Side-chain requirements for a nanobody against a Novosphingobium AraC family regulator

The surface considered here belongs to an AraC family transcriptional regulator from Novosphingobium. It consists of a loop bearing tryptophan, phenylalanine and several small residues, together with neighbouring strands and the end of the chain. The strands mix aliphatic side chains with polar and charged ones.

The target sequence, which may be one domain of the protein, is: MFRDAPRASRPARHHRTAGERLWHALSALAGARAILVSQRETPWASVTFSGARHSFTLRFDEAEAIEDGEHLIAVLPDHPFHIPGHLVADASVARADHTLLPAPRLELDIDILLLEAS

The starting nanobody is: QVQLQESGGGLVQAGGSLRLSCAASGFISGIIERGWYRQAPGKEREFVAAIFSNGITDYADSVKGRFTISRDNAKNTVYLQMNSLKPEDTAVYYCAANVPDYTSAIAYWGQGTQVTVSS

The two are predicted to dock like this:
């Protein structure tokens, strides 16, 4: 079974894309204090699977939120995402930037490889 | 560079079993996916099974319930357990390893091992 890279398509009204479902799952894991700074989707394909690398930048301001971010770092690689019709082939923190001044802040870059199931 | 060597192919009667092995060497820490493909005479190569570095597996519909992919990380080896074999499973079986690049993966292939299922 061979697949070409998928063509870009516009989302239908009221249907969530796999990327939207992924964000909802990630945001539940990250907690309500997490601030979504940016989200980017880059098409990705191998000889068998096609999908996208989803890149999220999250920010956690002040001590309580930073604890949420530190928890996310710990659990993300092994978290059992369930996205219909898809495989989460990898989930990792690509960058963690913890600053203390002028106020405590944690910023995370998260990459998730989301592939269509065969 | 990733080098792959298949073994375990052979001749088996319908209903029988075989276990294929694929040993990997070289730059194995970069592999995100290992898999099995097959090609019968006159047909295109088709996907059989895959295992990702995080342990998630996937199978072609035609083999679900009969074939199982597994791995032994200490030996850098992936296995394909093939049960309830049918004549239509006859093919050359290839293992593959995928190393991610920014928008795609670079695939490395073994040389293949023949599986022949007689009726």
């Amino acid at each position: 079974m061979f697949r070409d890279a998928p063509r870009a398509s516009r989302p239908a009204r009221h249907h969530r894309t796999a990327g939207e479902r992924l964000w909802h799952a990630l945001s539940a894991l990250a907690g309500a204090r997490a601030i979504l700074v940016s989200q980017r989707e880059t098409p990705w394909a191998s000889v068998t699977f096609s999908g996208a690398r989803h890149s999220f930048t999250l920010r956690f301001d002040e001590a309580e939120a930073i604890e949420d971010g530190e928890h996310l770092i710990a659990v993300l690689p092994d978290h059992p995402f369930h996205i219909p019709g898809h495989l989460v082939a990898d989930a990792s923190v690509a960058r963690a930037d913890h600053t203390l001044l002028p106020a405590p802040r944690l910023e995370l870059d998260i990459d998730i490889l989301l592939l269509e199931a065969s | 560079q990733v080098q792959l060597q298949e073994s375990g192919g052979g001749l088996v009667q319908a209903g029988g079993s075989l276990r294929l092995s694929c040993a990997a060497s070289g730059f194995i820490s970069g592999i995100i996916e290992r898999g099995w493909y097959r090609q019968a005479p006159g047909k295109e190569r088709e996907f059989v099974a895959a295992i990702f570095s995080n342990g998630i597996t996937d199978y072609a519909d035609s083999v679900k319930g009969r074939f199982t992919i597994s791995r032994d990380n200490a030996k850098n080896t992936v296995y394909l357990q093939m049960n309830s074999l049918k004549p239509e499973d006859t093919a050359v079986y290839y293992c593959a390893a995928n190393v991610p690049d920014y928008t795609s993966a670079i695939a490395y292939w073994g040389q293949g091992t023949q599986v022949t299922v007689s009726s």

The target loop runs from Trp44 to Phe49, and the strands contribute residues including Arg40, Arg53, Leu87, Ala89, Leu113 and Leu115. Numbering is sequential along each chain and follows no antibody scheme. All structures are computed, and every statement about binding is a prediction from a modelled interface, not a measurement.

Each mutant is compared with the parent, the best design so far, and all mutations are in the nanobody. The starting design has no reliable position on the target, so its residues cannot be assigned contacts.

(1) Phe52Tyr adds a hydroxyl to a CDR2 ring, and Asn98Arg puts a long, positively charged side chain in CDR3. Predicted affinity falls, and the parent is kept. The mutant also lacks a reliable position, so no contact explains the loss.

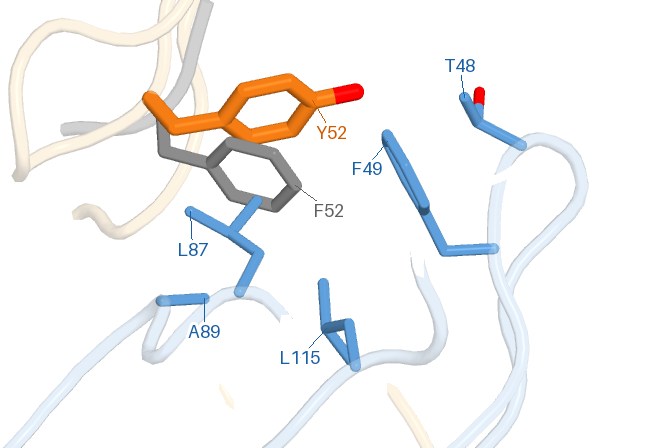
Phe52Tyr is shown with target Phe49, Leu87 and Leu115, with the old side chain gray, the new one orange and target residues blue. The close-ups each come from a single predicted structure, whose polar contacts are dashed; the description keeps to bonds found in a majority of the models.

(2) Glu33Gln removes a negative charge from CDR1, while Tyr102Ile exchanges a CDR3 aromatic ring for a branched aliphatic group. The mutant scores below the parent. Its placement stays uncertain, and either mutation could be responsible.

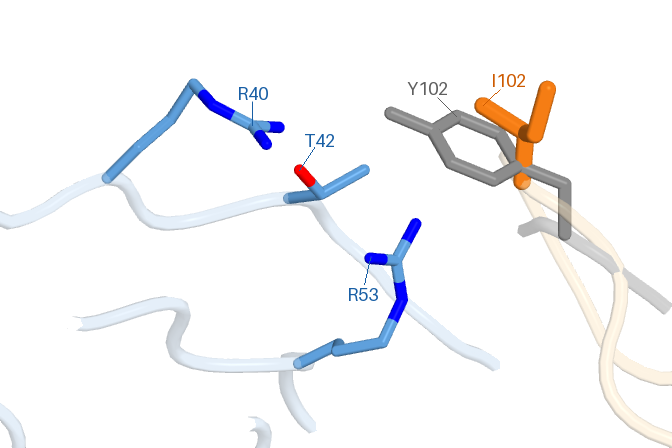
Tyr102Ile is shown with target Arg40, Thr42 and Arg53.

(3) Glu33Arg reverses the same CDR1 charge, and Ser104Asp adds an acid to CDR3. The modelled interaction gets weaker. No dependable structure shows whether either new charge finds a partner.

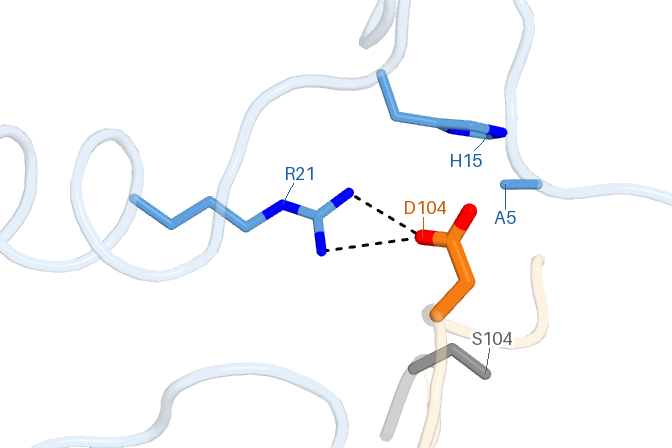
Ser104Asp is shown with target Ala5, His15 and Arg21, with the parent laid onto the mutant's pose.

(4) Tyr102Trp and Thr103Arg enlarge adjacent CDR3 residues, the second also gaining a positive charge. Together they are expected to hurt binding. The added bulk brings no settled interface, and the cause of the decline is unresolved.

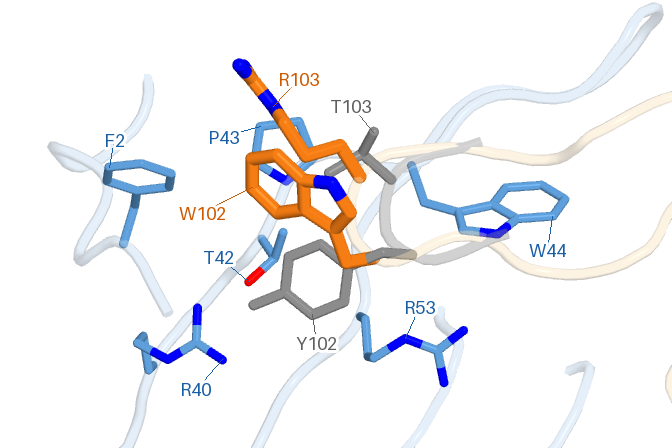
Tyr102Trp and Thr103Arg are shown with target Arg40, Thr42, Trp44 and Arg53.

(5) Asp58Gly removes an acidic CDR2 side chain, and Asn98Leu replaces a CDR3 amide with a hydrocarbon of similar size. Predicted affinity drops. Glycine may loosen the backbone, but the model is too uncertain to support that inference.

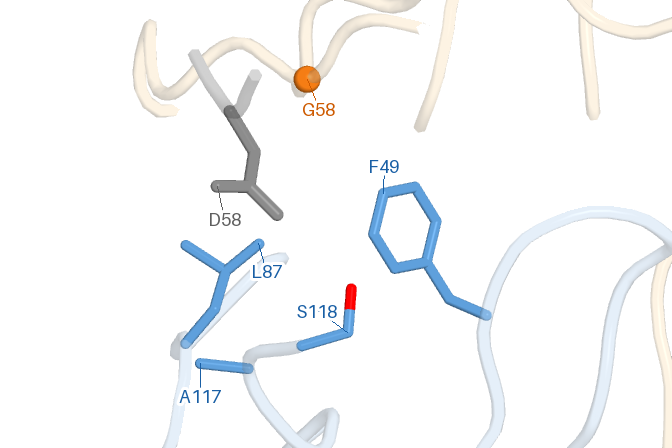
Asp58Gly is shown with target Phe49, Leu87, Ala117 and Ser118.

(6) Asn54Val in CDR2 and Ser104Phe in CDR3 each trade a hydrogen-bonding side chain for a hydrophobic one. This pair scores below the parent. Extra nonpolar surface at these positions does not establish a clear binding mode.

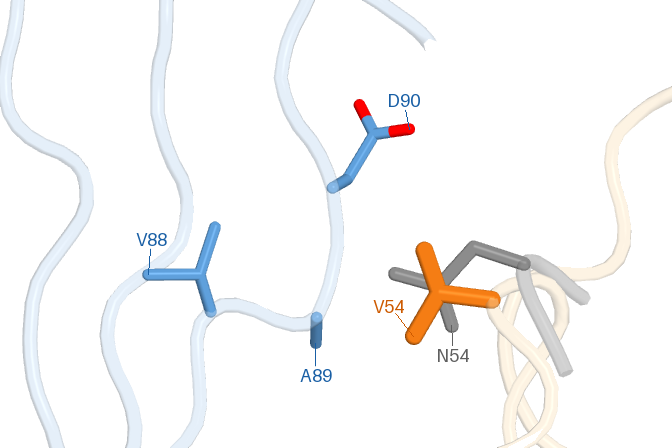
Asn54Val is shown with target Val88, Ala89 and Asp90.

(7) Ile32Trp places a large indole in CDR1, again alongside Ser104Phe. The result is a weaker modelled interaction, still without a trustworthy orientation. Although Phe104 is shared with the previous mutant, it is not tested alone and cannot take the blame.

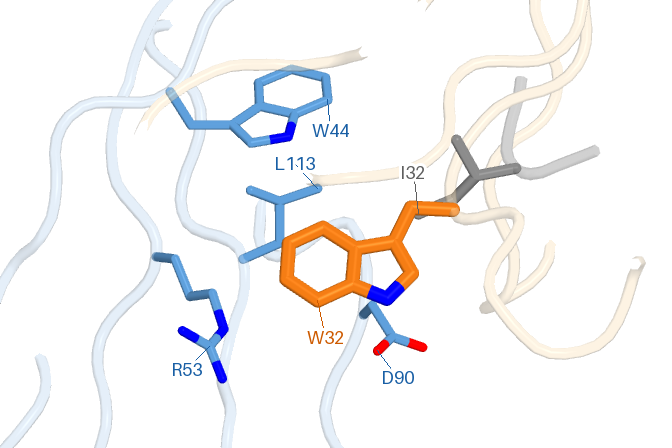
Ile32Trp is shown with target Trp44, Arg53, Asp90 and Leu113.

(8) Within CDR3, Asn98Trp adds a bulky ring system and Thr103Ser removes a methyl group while keeping the hydroxyl. Predicted affinity falls. The complex is too poorly defined to suggest why.

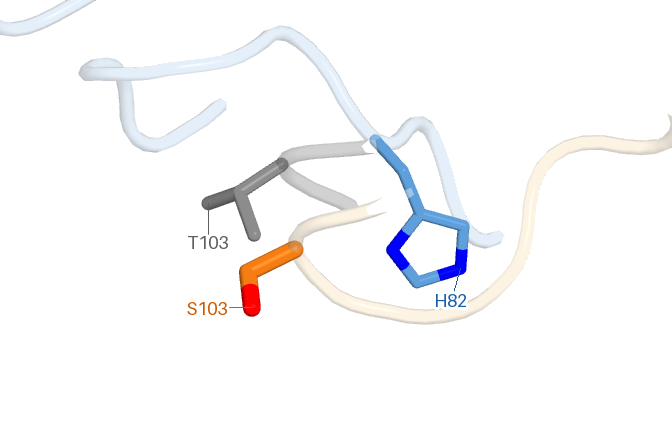
Thr103Ser is shown with target His82, with the parent laid onto the mutant's pose.

(9) Ile32Leu moves the branch point of a CDR1 side chain, and Asn98Val introduces a compact hydrophobic residue into CDR3. The combination is expected to hurt, and its placement is unreliable. Arginine, leucine, tryptophan and valine at position 98 have all accompanied losses, which may reflect a preference for asparagine, although each comes with a second mutation.

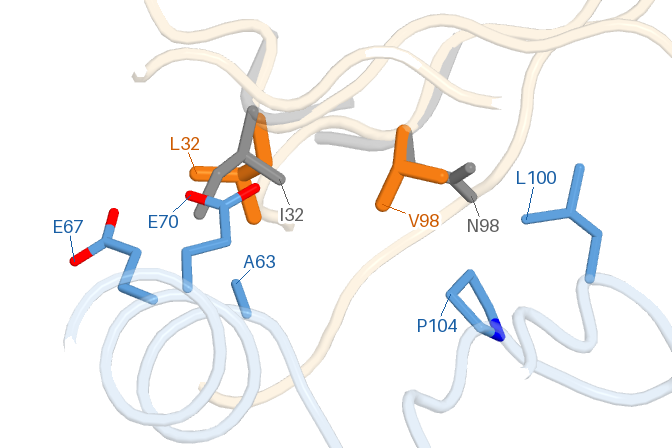
Ile32Leu and Asn98Val are shown with target Glu67, Glu70 and Leu100, with the parent laid onto the mutant's pose.

(10) Ala50Trp and Phe52Ile redistribute bulk in CDR2, adding an aromatic group at one position and removing it from another. The modelled interaction weakens. No credible contacts are available to separate the two effects.

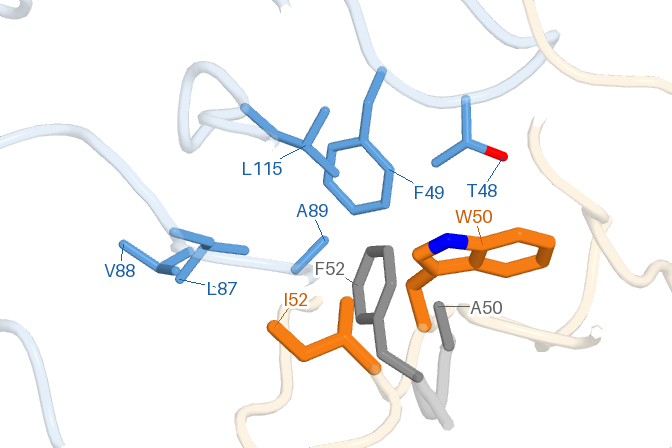
Ala50Trp and Phe52Ile are shown with target Thr48, Phe49, Leu87 and Leu115.

(11) Ile56Tyr and Asp58His put two polar rings in CDR2 and remove a negative charge. Predicted affinity is essentially unchanged, so the starting design remains the parent. With the binding mode still undefined, the mutations may be individually neutral or may offset each other.

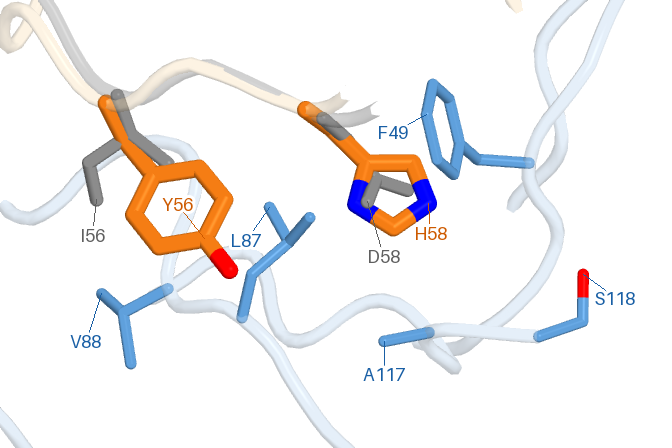
Ile56Tyr and Asp58His are shown with target Phe49, Leu87, Val88 and Ser118.

(12) Glu33Tyr replaces the CDR1 acid with a phenol ring, and Ser104Leu makes a CDR3 position larger and nonpolar. The modelled interaction gets far stronger, and this mutant becomes the parent.

The nanobody now sits in a well-defined position. Its Tyr33 lies against target Ser46 and Phe49 and hydrogen bonds to Ser46, whereas its Leu104 only grazes target Trp44 and Ala45. Tyrosine plausibly suits this loop because it offers both a flat packing surface and a polar group. The contacts point to Tyr33 as the larger contributor, but the paired mutations do not prove it.

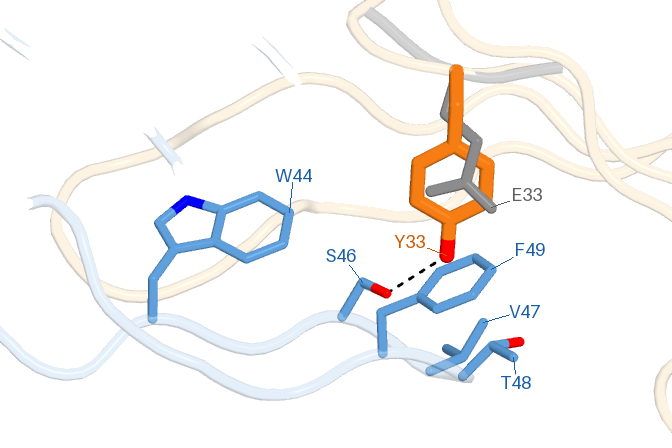
Glu33Tyr is shown with target Trp44, Ser46 and Phe49.

(13) Thr103Asn and Ala105Phe alter CDR3 residues whose backbones hydrogen bond to the backbone of target Ala45. Ala105 also rests against target Trp44 and Ser46. Predicted affinity falls sharply, and the parent is retained. The defined binding mode is lost. A likely reason is that phenylalanine cannot fit where the two backbones approach closely, although replacing threonine may also change the shape of CDR3.

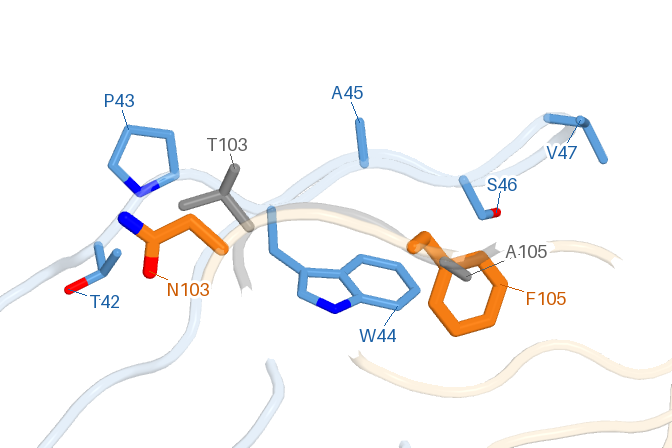
Thr103Asn and Ala105Phe are shown with target Trp44, Ala45 and Ser46.

(14) Phe52Met replaces a ring nestled among target Phe49, Leu87, Ala89 and Leu115, while Pro100Val changes a CDR3 residue at the fringe of target Trp44. The mutant scores far below the parent and can no longer be placed reliably. Flexible methionine may fill the hydrophobic patch less well than a flat ring. Proline, despite its marginal contact, may also matter by restraining CDR3.

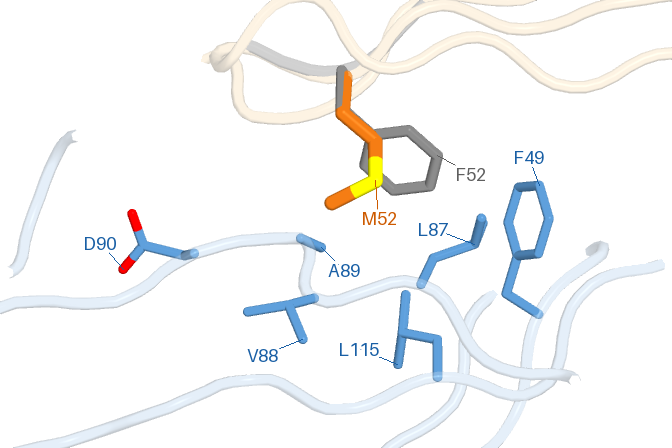
Phe52Met is shown with target Phe49, Leu87, Ala89 and Leu115, with the mutant laid onto the parent's pose.

(15) Asp58Pro changes a residue that lies against target Phe49 and Leu87 and hydrogen bonds to the side chain and backbone of target Ser118. Leu104Trp enlarges the residue that skims target Trp44 and Ala45. Predicted affinity stays about level, and neither mutation is carried forward. Pro58 preserves the packing but loses the bonds to Ser118, while Trp104 settles against Ala45. Either those bonds contribute little, or other gains compensate for them.

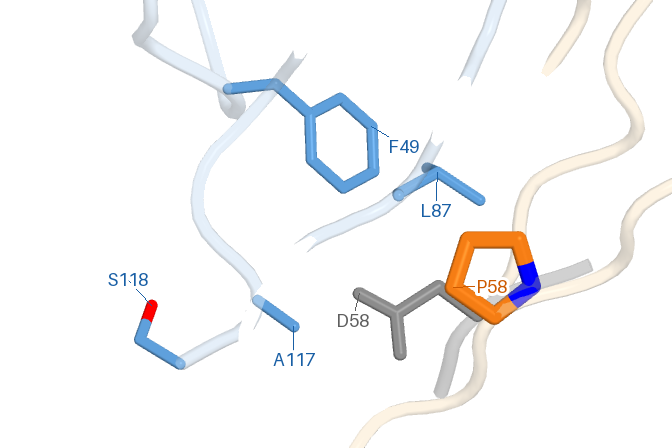
Asp58Pro is shown with target Phe49, Leu87, Ala117 and Ser118.

(16) Ile32Leu reshapes a side chain that touches target Trp44, and Asp58Tyr replaces the acid beside target Phe49, Leu87 and Ser118. Predicted affinity rises, and both mutations pass into the new parent.

Leu32 keeps its contact with Trp44 and also reaches target Ala89 and Leu113. Tyr58 retains the packing on Phe49 and Leu87, extends it to target Ala117, and bonds to the backbone of Ser118, though no longer to its side chain. Broader nonpolar contact probably explains the gain, but the share of each mutation is unknown. Ile32Leu also occurs in the lower-scoring mutant 9, so its value may depend on the surrounding sequence.

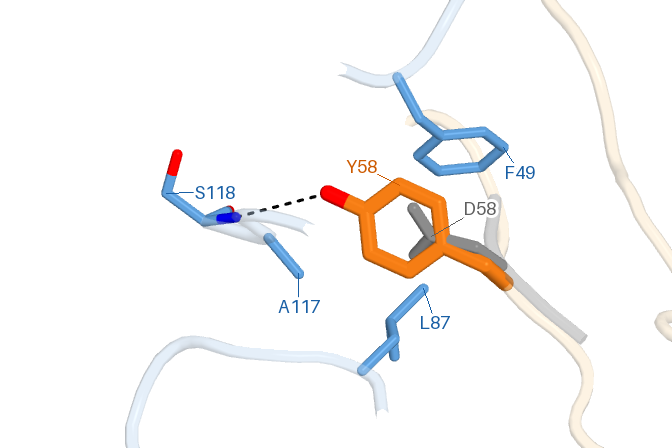
Asp58Tyr is shown with target Phe49, Leu87, Ala117 and Ser118.

(17) Asp101Thr removes the charge from a CDR3 residue whose backbone hydrogen bonds to target Trp44 and Arg53. Leu104Ser restores the starting serine where leucine makes only glancing contact with target Trp44 and Ala45. The pair is expected to help, and the mutant becomes the parent.

Thr101 maintains the same backbone bonds. Ser104 bonds through its backbone to Trp44 and through its hydroxyl to the backbone of Ala45. Nearby, nanobody Ala105 loses its backbone bond to Ala45 and its contact with target Ser46. A small polar residue may fit this loop edge well enough to outweigh those losses, although Thr101 could contribute in ways the contacts do not reveal.

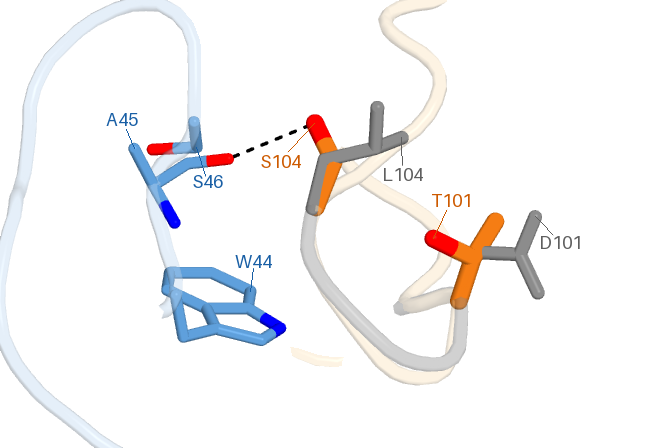
Asp101Thr and Leu104Ser are shown with target Trp44, Ala45 and Ser46.

(18) Phe52Lys substitutes a charged chain for the ring that meets target Phe49, Leu87, Ala89 and Leu115. Thr103Pro changes a residue paired, backbone to backbone, with target Ala45. The modelled interaction gets much weaker, and the parent stands. No dependable binding geometry remains. Burying lysine among hydrophobic groups is probably costly, and proline both restricts the backbone and lacks an amide hydrogen, so either mutation could account for the loss.

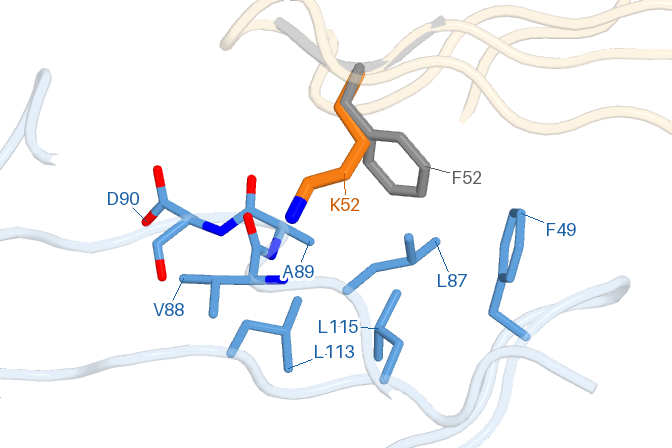
Phe52Lys is shown with target Phe49, Leu87, Ala89 and Leu115, with the mutant laid onto the parent's pose.

The best design of the series is mutant 17, which differs from the start by Ile32Leu, Glu33Tyr, Asp58Tyr and Asp101Thr. It scores far above the starting nanobody, and its interface is predicted with confidence.

Its sequence is: QVQLQESGGGLVQAGGSLRLSCAASGFISGILYRGWYRQAPGKEREFVAAIFSNGITYYADSVKGRFTISRDNAKNTVYLQMNSLKPEDTAVYYCAANVPTYTSAIAYWGQGTQVTVSS

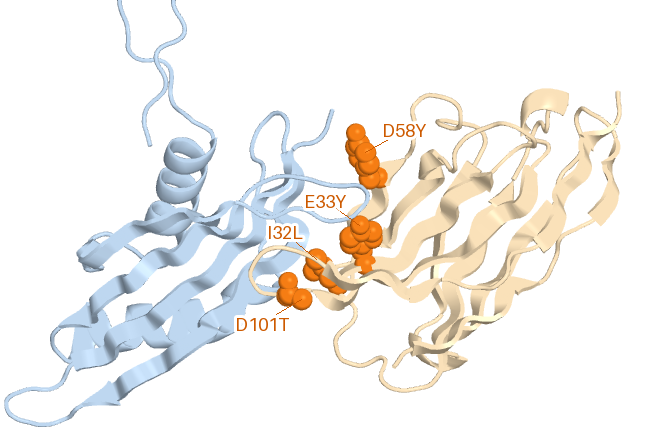
The final complex is shown with the target pale blue, the nanobody pale orange and the side chains that differ from the start as orange spheres.

The predictions favor a binder that covers target Phe49 and the adjacent hydrophobic strand residues with aromatic side chains. Nanobody Phe52 supplies a nonpolar ring within this patch, while Tyr33 and Tyr58 combine packing with hydrogen bonds to target Ser46 and the Ser118 backbone, respectively. The small Ala50 also meets target Phe49, and aliphatic Leu32 spans target Trp44, Ala89 and Leu113. Around this core, nanobody Asn54 bonds to the backbone of target Val88 and Ala89, and framework Tyr37 and Phe47 engage target Thr48.

In CDR3, the models favor small, uncharged residues at positions 101, 103, 104 and 105, which appear to let the backbone approach target Trp44 and Ala45. Among them, Tyr102 hydrogen bonds to target Arg40 and lies against target Thr42 and Arg53. Because all mutations come in pairs, these individual preferences remain inferences. Within that limit, the predictions argue against a charged residue at position 33, loss of the ring at 52, replacement of Pro100, asparagine or proline at 103, and a bulky side chain at 105.